User: The target is a type II toxin-antitoxin system RelE/ParE family toxin from Xanthomonas.

Target sequence: MSENDSSKKPAAKVRQLIWSKAVQRELQDLPAVKRNEFLVNLQMVCQGLPPAMKHEKLQAAGKGVIELKINGSPAYRCMYVERKNGSVVVLHATSKTGQGPDRQLIATTAERLKQLGADQ

Starting minibinder: QKKLSPSFLQLLFEMIGEADRDNYKLFIKVLKKIKKYLDPPLKEIVDDFIDHLEKLKNKKSPKYNKGKTKEEFQEYKDKFEKALNQ

Computed backbone of the complex, before any changes:
Amino acid sequence: MSENDSSKKPAAKVRQLIWSKAVQRELQDLPAVKRNEFLVNLQMVCQGLPPAMKHEKLQAAGKGVIELKINGSPAYRCMYVERKNGSVVVLHATSKTGQGPDRQLIATTAERLKQLGADQ
Amino acid sequence: QKKLSPSFLQLLFEMIGEADRDNYKLFIKVLKKIKKYLDPPLKEIVDDFIDHLEKLKNKKSPKYNKGKTKEEFQEYKDKFEKALNQ
Repeated sequence: MSENDSSKKPAAKVRQLIWSKAVQRELQDLPAVKRNEFLVNLQMVCQGLPPAMKHEKLQAAGKGVIELKINGSPAYRCMYVERKNGSVVVLHATSKTGQGPDRQLIATTAERLKQLGADQ
Repeated sequence: QKKLSPSFLQLLFEMIGEADRDNYKLFIKVLKKIKKYLDPPLKEIVDDFIDHLEKLKNKKSPKYNKGKTKEEFQEYKDKFEKALNQ
């Protein structure tokens, strides 16, 4: 009946890392090493620090979208946006199998950014 | 931010403790970037941890022991948490 109250202590952190169930599955589908690289960098962003890994603005997907980049064969990408309240919303995480422009990952990211604004 | 949250730093140490050796290069980069925002003794503990990770990253031993490495990382985490509470 009674339980420990230590599990309910308020956290002082304001910024949260948020993603949908679809993004959760995408992250789970990545190799663990690559997923961990994205996650630690996203947590740095939650602290107000720039990512320590390669990253670029992805204007084609929408205003404020940042693309975290792991190069290689295959390459990996993780797209996120920061909200005004400081939360970091991950929009898409995927392997990159092609050599050319990533029309599909851009379209997916843009669609999810649009859904985020429409639902909020 | 001039100060990093204690909960983030604790989480970072937990992630490193569970990481594969292939991730150590990344965590070295992250630790080098964040130590700029730490004061002694936290900064010194992080410097020692970076040196430890550099050795493990470059070790060519076929007897790499993940369990022993986790015990070693726990020692750094405990030292860090003790210093953080001061």

All structures and binding effects discussed here are computed predictions, not measurements.

The first candidate changes binder Leu4 to Asn, Met15 to Gly and Leu26 to His. On the target, Leu4 grazes Gln47 and Leu49, Met15 meets Leu39 and Val40, and Leu26 meets Glu37 and Val40. Does predicted binding rise or fall?

Advisor: It is expected to fall sharply. No reliable bound structure emerges. Glycine may both empty a hydrophobic contact and loosen the binder's first helix.

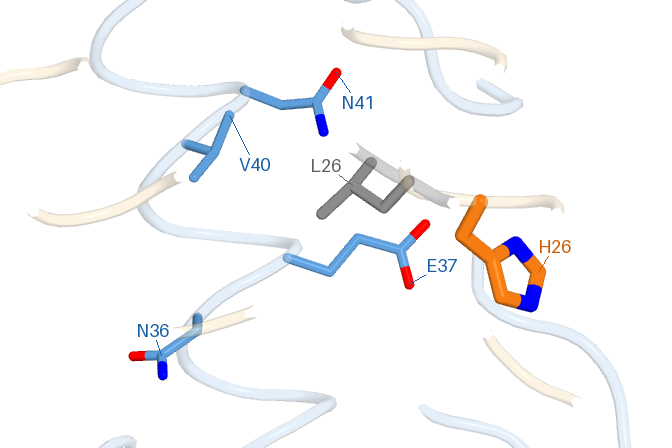
Binder Leu26 to His, old side chain gray and new orange, with target Asn36, Glu37, Val40 and Asn41 in blue. The close-ups each come from a single predicted structure, whose polar contacts are dashed; the description keeps to bonds found in a majority of the models.

User: Binder Leu11 rests on target Gln43, and Phe27 on target Val40. True or false: Leu11 to Ile with Phe27 to Leu outperforms the start.

Advisor: False, it is predicted to underperform. Ile11 moves to target Leu39 and Val40, while Leu27 has no lasting contact, perhaps lacking the ring's reach.

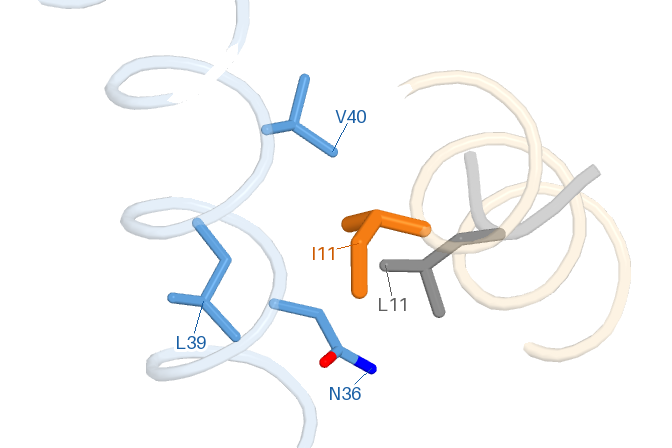
Leu11 to Ile near target Asn36, Leu39 and Val40, with the old binder overlaid on the new pose.

User: Do Phe8 to Tyr, Leu12 to Phe and Phe27 to Glu disrupt modelled association? Phe8 lies against target Gln43, Met44 and Gln47; Leu12 skims target Val40, which Phe27 covers.

Advisor: Yes, severely, in the prediction, leaving no credible complex. Placing a charge against hydrophobic target Val40 is one plausible cost.

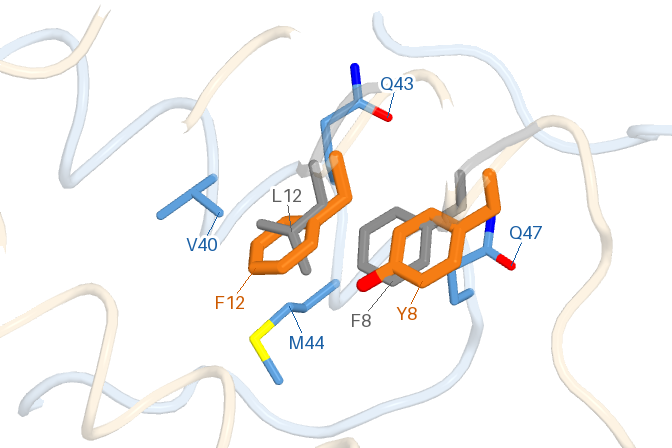
Phe8 to Tyr and Leu12 to Phe, overlaid on the earlier pose, with target Val40, Gln43, Met44 and Gln47.

User: Next come Leu4 to Ala and Phe8 to Tyr, both by target Gln47, plus Asn23 to Ala. Asn23 hydrogen-bonds to target Val33's backbone. Is stronger or weaker binding expected?

Advisor: Much weaker, as modelled, with no dependable placement. Alanine cannot make that side-chain bond, and tyrosine's hydroxyl may fit poorly.

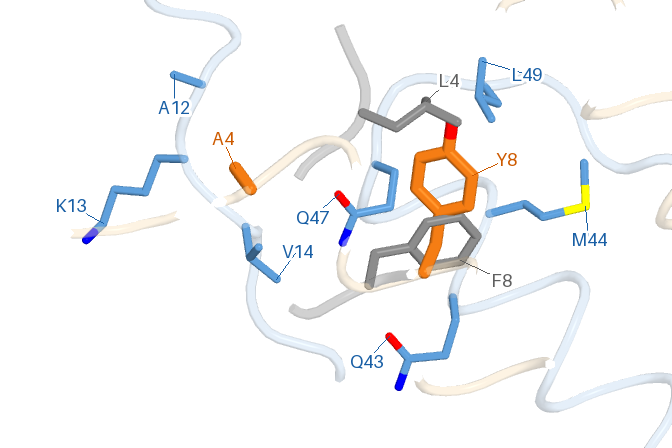
Phe8 to Tyr and Leu4 to Ala, with target Gln43, Met44, Gln47 and Leu49.

User: True or false: Gln1 to Asn, Leu4 to Ala and Phe27 to Met beat the start. Gln1 has no stable contact; the others border target Leu49 and Val40, respectively.

Advisor: False, predicted binding is far poorer and the arrangement uncertain. Hydrophobicity alone may not suffice at binder position 27.

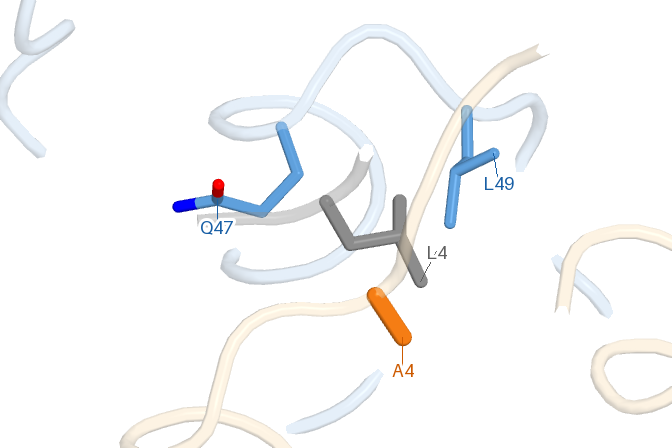
Leu4 to Ala, with target Gln47 and Leu49.

User: Binder Ser5 hydrogen-bonds to target Gln47, and Asn23 to target Val33. Do Ser5 to Val and Asn23 to His disrupt computed association?

Advisor: Yes, heavy disruption is expected. His23 touches target Val33 and Asn36 without the hydrogen bond, and Val5 disengages. Losing polar anchors at both ends probably hurts.

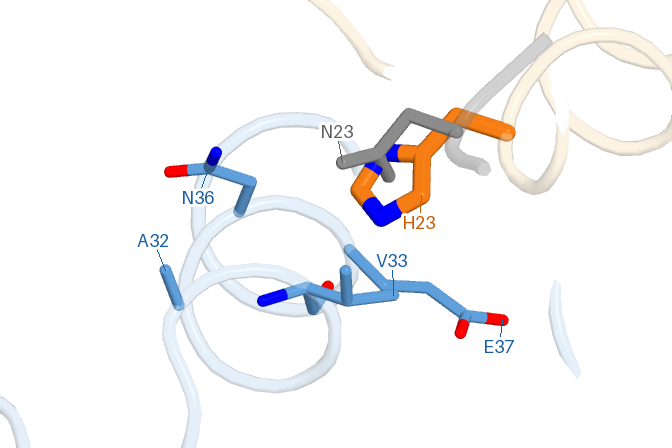
Asn23 to His, with target Val33, Asn36 and Glu37.

User: Would Leu4 to Met and Lys33 to Ser be expected to raise or lower binding? Leu4 brushes target Gln47 and Leu49; Lys33 lies across target Met44 and Ala52.

Advisor: Lower it, the prediction says. The binder shifts, Met4 finds no firm partner, and Ser33 scarcely reaches target Met44. Lysine's carbon chain probably supplies useful packing.

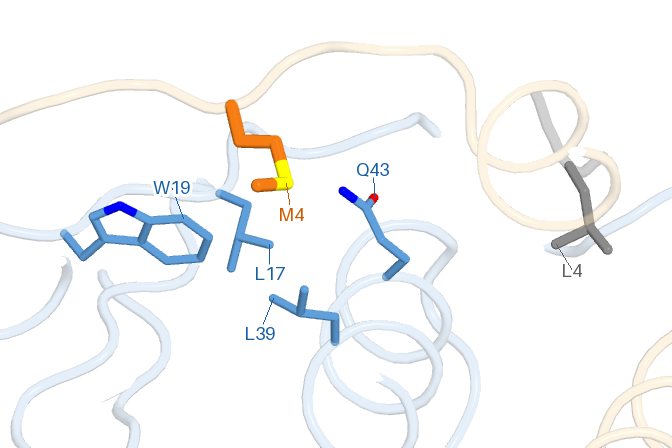
Leu4 to Met near target Leu17, Trp19, Leu39 and Gln43, with the old binder overlaid on the new pose.

User: True or false: Gln1 to Leu, Leu11 to Val and Asp22 to Thr improve predicted binding. Gln1 is free, Leu11 meets target Gln43, and Asp22 grazes target Val33.

Advisor: False, computed binding declines. Thr22 skims target Val33 and Glu37. Val11 hardly reaches target Gln43, and valine's branching may also suit the helix poorly.

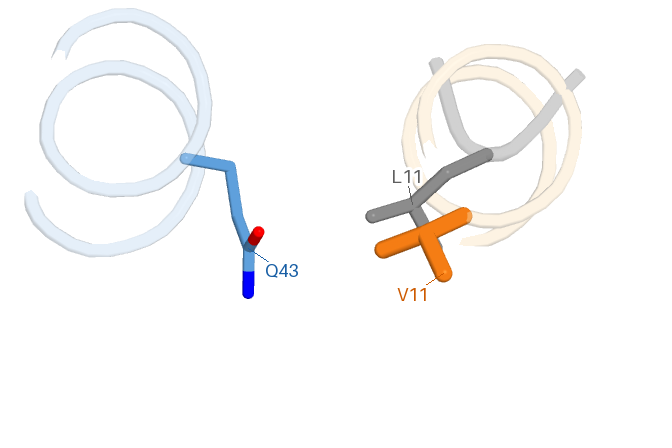
Leu11 to Val, with target Gln43.

User: Is modelled association disrupted by Gln1 to Ile, Phe8 to Tyr, Leu12 to Ser and Phe27 to Gln? The last three face the target's Val40 and Met44 patch.

Advisor: Yes, greatly, by prediction, and no clear binding mode remains. More polar side chains probably cover this greasy patch badly.

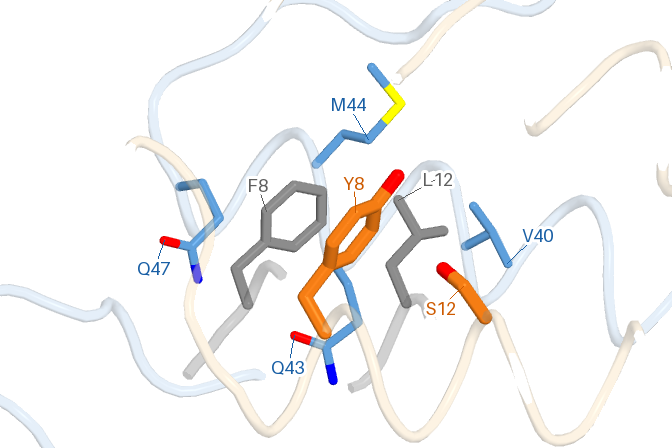
Phe8 to Tyr and Leu12 to Ser, with target Val40, Gln43, Met44 and Gln47.

User: Binder Phe8 and Lys33 both contact target Met44. Would Phe8 to Asn with Lys33 to Phe strengthen or weaken predicted binding?

Advisor: It is expected to weaken it drastically, with no settled complex. Losing the ring at position 8 or crowding position 33 could be responsible.

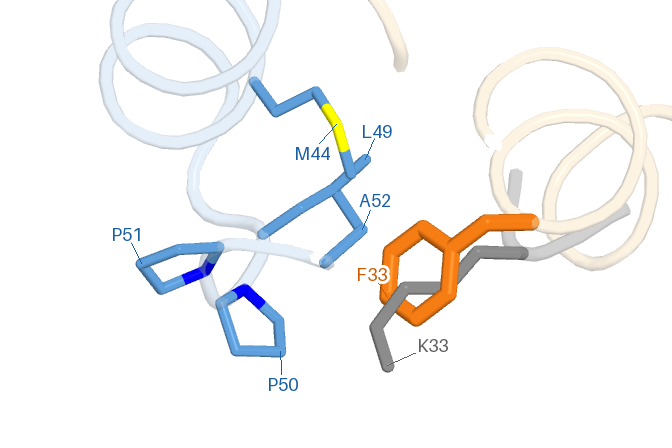
Lys33 to Phe, with target Met44, Leu49 and Ala52.

User: True or false: Lys33 to Ile with Asp39 to Asn outperforms the start. Lys33 meets target Met44 and Ala52; loop residue Asp39 has no regular partner.

Advisor: True, as predicted, making this the best design so far. Ile33 keeps both contacts and Asn39 stays free. Isoleucine plausibly covers this nonpolar surface without bringing a charge.

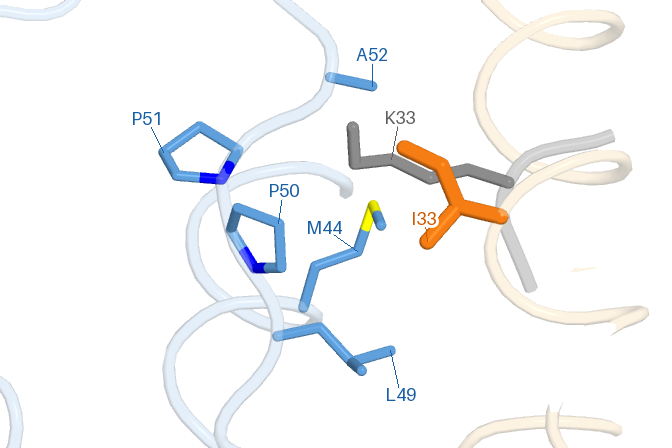
Lys33 to Ile, with target Met44, Leu49 and Ala52.

User: On that design, do Met15 to Tyr, Asn23 to Gln and Asp51 to Lys disrupt predicted association? Met15 touches target Asn36, Leu39 and Val40, Asn23 now bonds to target Glu37, and Asp51 is unengaged.

Advisor: No, modelled association improves, and all three carry forward. Tyr15 covers the same residues, perhaps more fully. Gln23 hydrogen-bonds to target Val33's backbone while touching Glu37, possibly helped by its length. Lys51 stays unengaged.

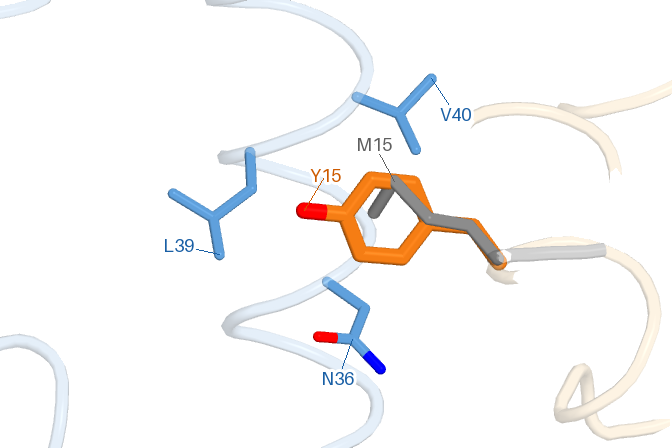
Met15 to Tyr, with target Asn36, Leu39 and Val40.

User: Consider Lys2 to Leu, Gln23 to Arg, Leu26 to Lys and Phe27 to Lys. Lys2 and Gln23 bond to the target backbone, Leu26 meets target Glu37, Ala52 and Met53, and Phe27 covers target Val40. Is the expected affinity higher or lower?

Advisor: Far lower predicted affinity. The binder shifts, and Arg23 forms a salt bridge with target Glu37. That apparently cannot repay losing both backbone bonds and the packing at positions 26 and 27.

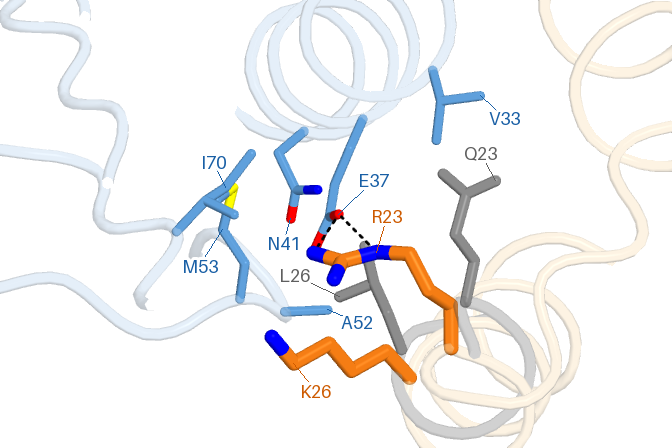
Gln23 to Arg and Leu26 to Lys, with target Val33, Glu37, Ala52 and Met53.

User: True or false: Leu4 to Asp, Asp20 to Asn and Gln23 to Asp beat the best design so far. Leu4 contacts target Leu49, Asp20 skims target Val33, and Gln23 spans target Val33 and Glu37.

Advisor: False, the prediction is far worse, without a trustworthy structure. Asp23 may repel target Glu37, and Asp4 probably suits its leucine neighbour poorly.

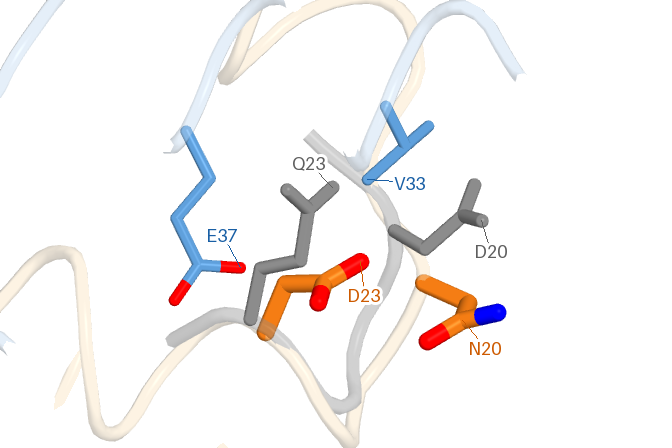
Gln23 to Asp and Asp20 to Asn, with target Val33 and Glu37.

User: Are Gln23 to Tyr, Phe27 to Tyr and Lys29 to Arg expected to disrupt association? Respectively, the originals bond to target Val33, cover Val40 and graze Ala52.

Advisor: Yes, computed association suffers badly. Tyr27 retains target Val40 and Arg29 bonds to target Ala52's backbone, but Tyr23 loses its position's hydrogen bond, which may contribute.

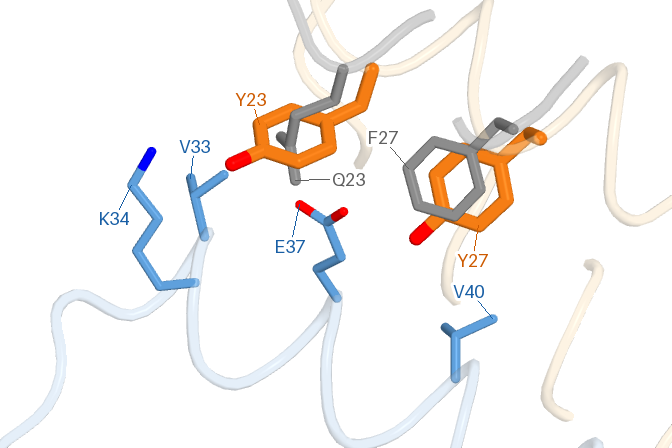
Gln23 to Tyr and Phe27 to Tyr, with target Val33, Glu37 and Val40.

User: Binder Leu4 touches target Leu49, and Ser5's backbone bonds to target Gln47. Would Leu4 to Phe and Ser5 to Asp raise or lower computed binding?

Advisor: A steep drop is predicted. Both contacts survive and Phe4 adds target Gln47, but binder Lys2 releases target Gln47 and Leu49. That may only partly explain the drop.

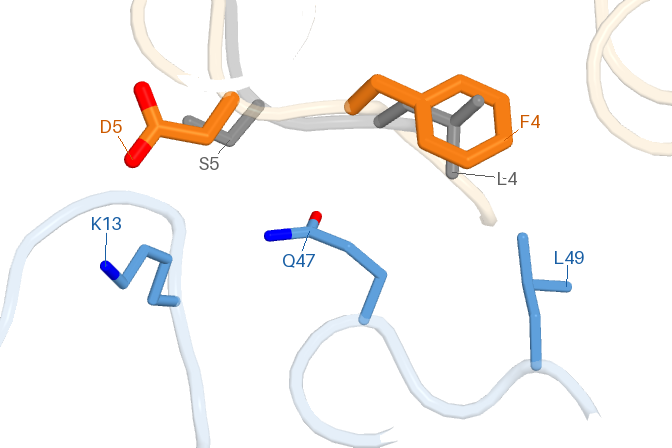
Leu4 to Phe and Ser5 to Asp, with target Lys13, Gln47 and Leu49.

User: True or false: Leu4 to Gln, Ser5 to Gln, Tyr15 to Lys and Phe27 to Gly improve modelled binding. The loop pair holds target Leu49 and Gln47; both rings cover target Val40.

Advisor: False, expected binding is much poorer, with no convincing complex. Removing both rings probably strips the interface's hydrophobic centre.

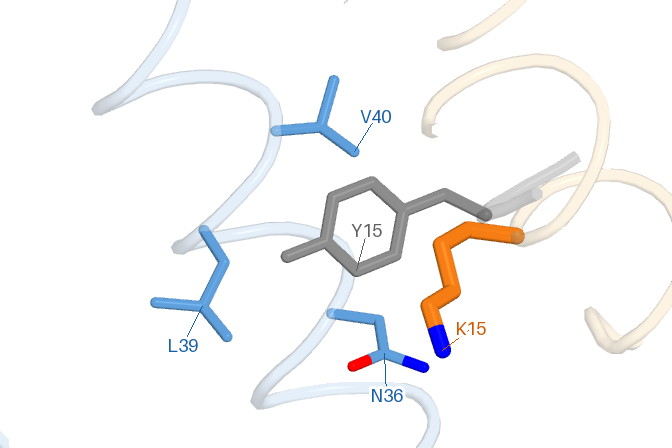
Tyr15 to Lys, overlaid on the earlier pose, with target Asn36, Leu39 and Val40.

User: Do Leu11 to Tyr and Leu26 to Met disrupt computed association? Leu11 meets target Gln43; Leu26 meets target Glu37, Ala52 and Met53.

Advisor: No, predicted association is about unchanged, so neither is kept. Tyr11 adds target Val40 while binder Val30 loses it, and Met26 gives up target Ala52. Gains and losses may cancel.

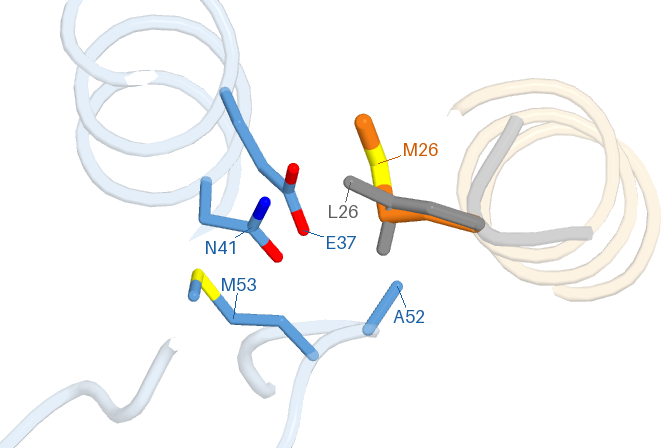
Leu26 to Met, with target Glu37, Ala52 and Met53.

User: Would Asp20 to Glu, Leu26 to Arg, Pro40 to Lys and Leu42 to Gln be expected to raise or lower binding? Asp20 skims target Val33, Leu26 meets target Glu37, Ala52 and Met53, and the other two, in the third helix, lack stable contacts.

Advisor: Raise it, by prediction, and all four are kept. Glu20 settles against target Val33, and Arg26 forms a salt bridge with target Glu37 despite nearby target Lys34. Charge pairing plausibly helps, though no mutation is isolated.

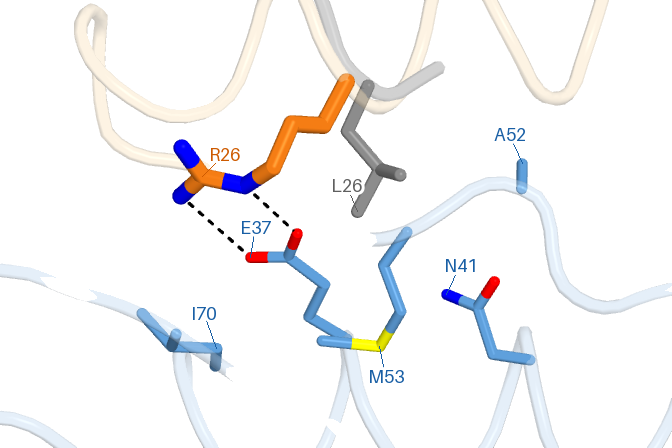
Leu26 to Arg, with target Glu37, Asn41, Ala52 and Met53.

User: Which design is best overall?

Advisor: That last candidate, predicted to bind far better than the start. It also inherits Tyr15, Gln23, Ile33, Asn39 and Lys51.

Final sequence: QKKLSPSFLQLLFEYIGEAERDQYKRFIKVLKIIKKYLNKPQKEIVDDFIKHLEKLKNKKSPKYNKGKTKEEFQEYKDKFEKALNQ

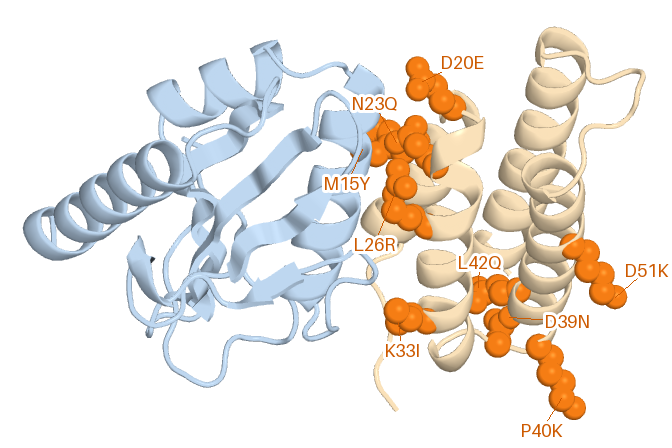
The final complex, target pale blue and binder pale orange, with side chains differing from the start as orange spheres.

User: What does this target want from a binder?

Advisor: The predictions favor hydrophobic cover over the target helix bearing Val40 and Met44: binder Phe8, Tyr15 and Phe27 as rings, supported by aliphatic Leu12, Val30 and Ile33. Around that centre they favor polar anchors, with binder Lys2 and Ser5 bonding to target Gln47, Gln23 to target Val33 and Glu37, and Arg26 pairing with target Glu37.

They disfavor replacing binder Leu4, Ser5, Phe8 or Phe27, putting valine or isoleucine at position 11, or making position 23 tiny, charged or aromatic. Because the mutations always come in groups, each single-position preference remains an inference.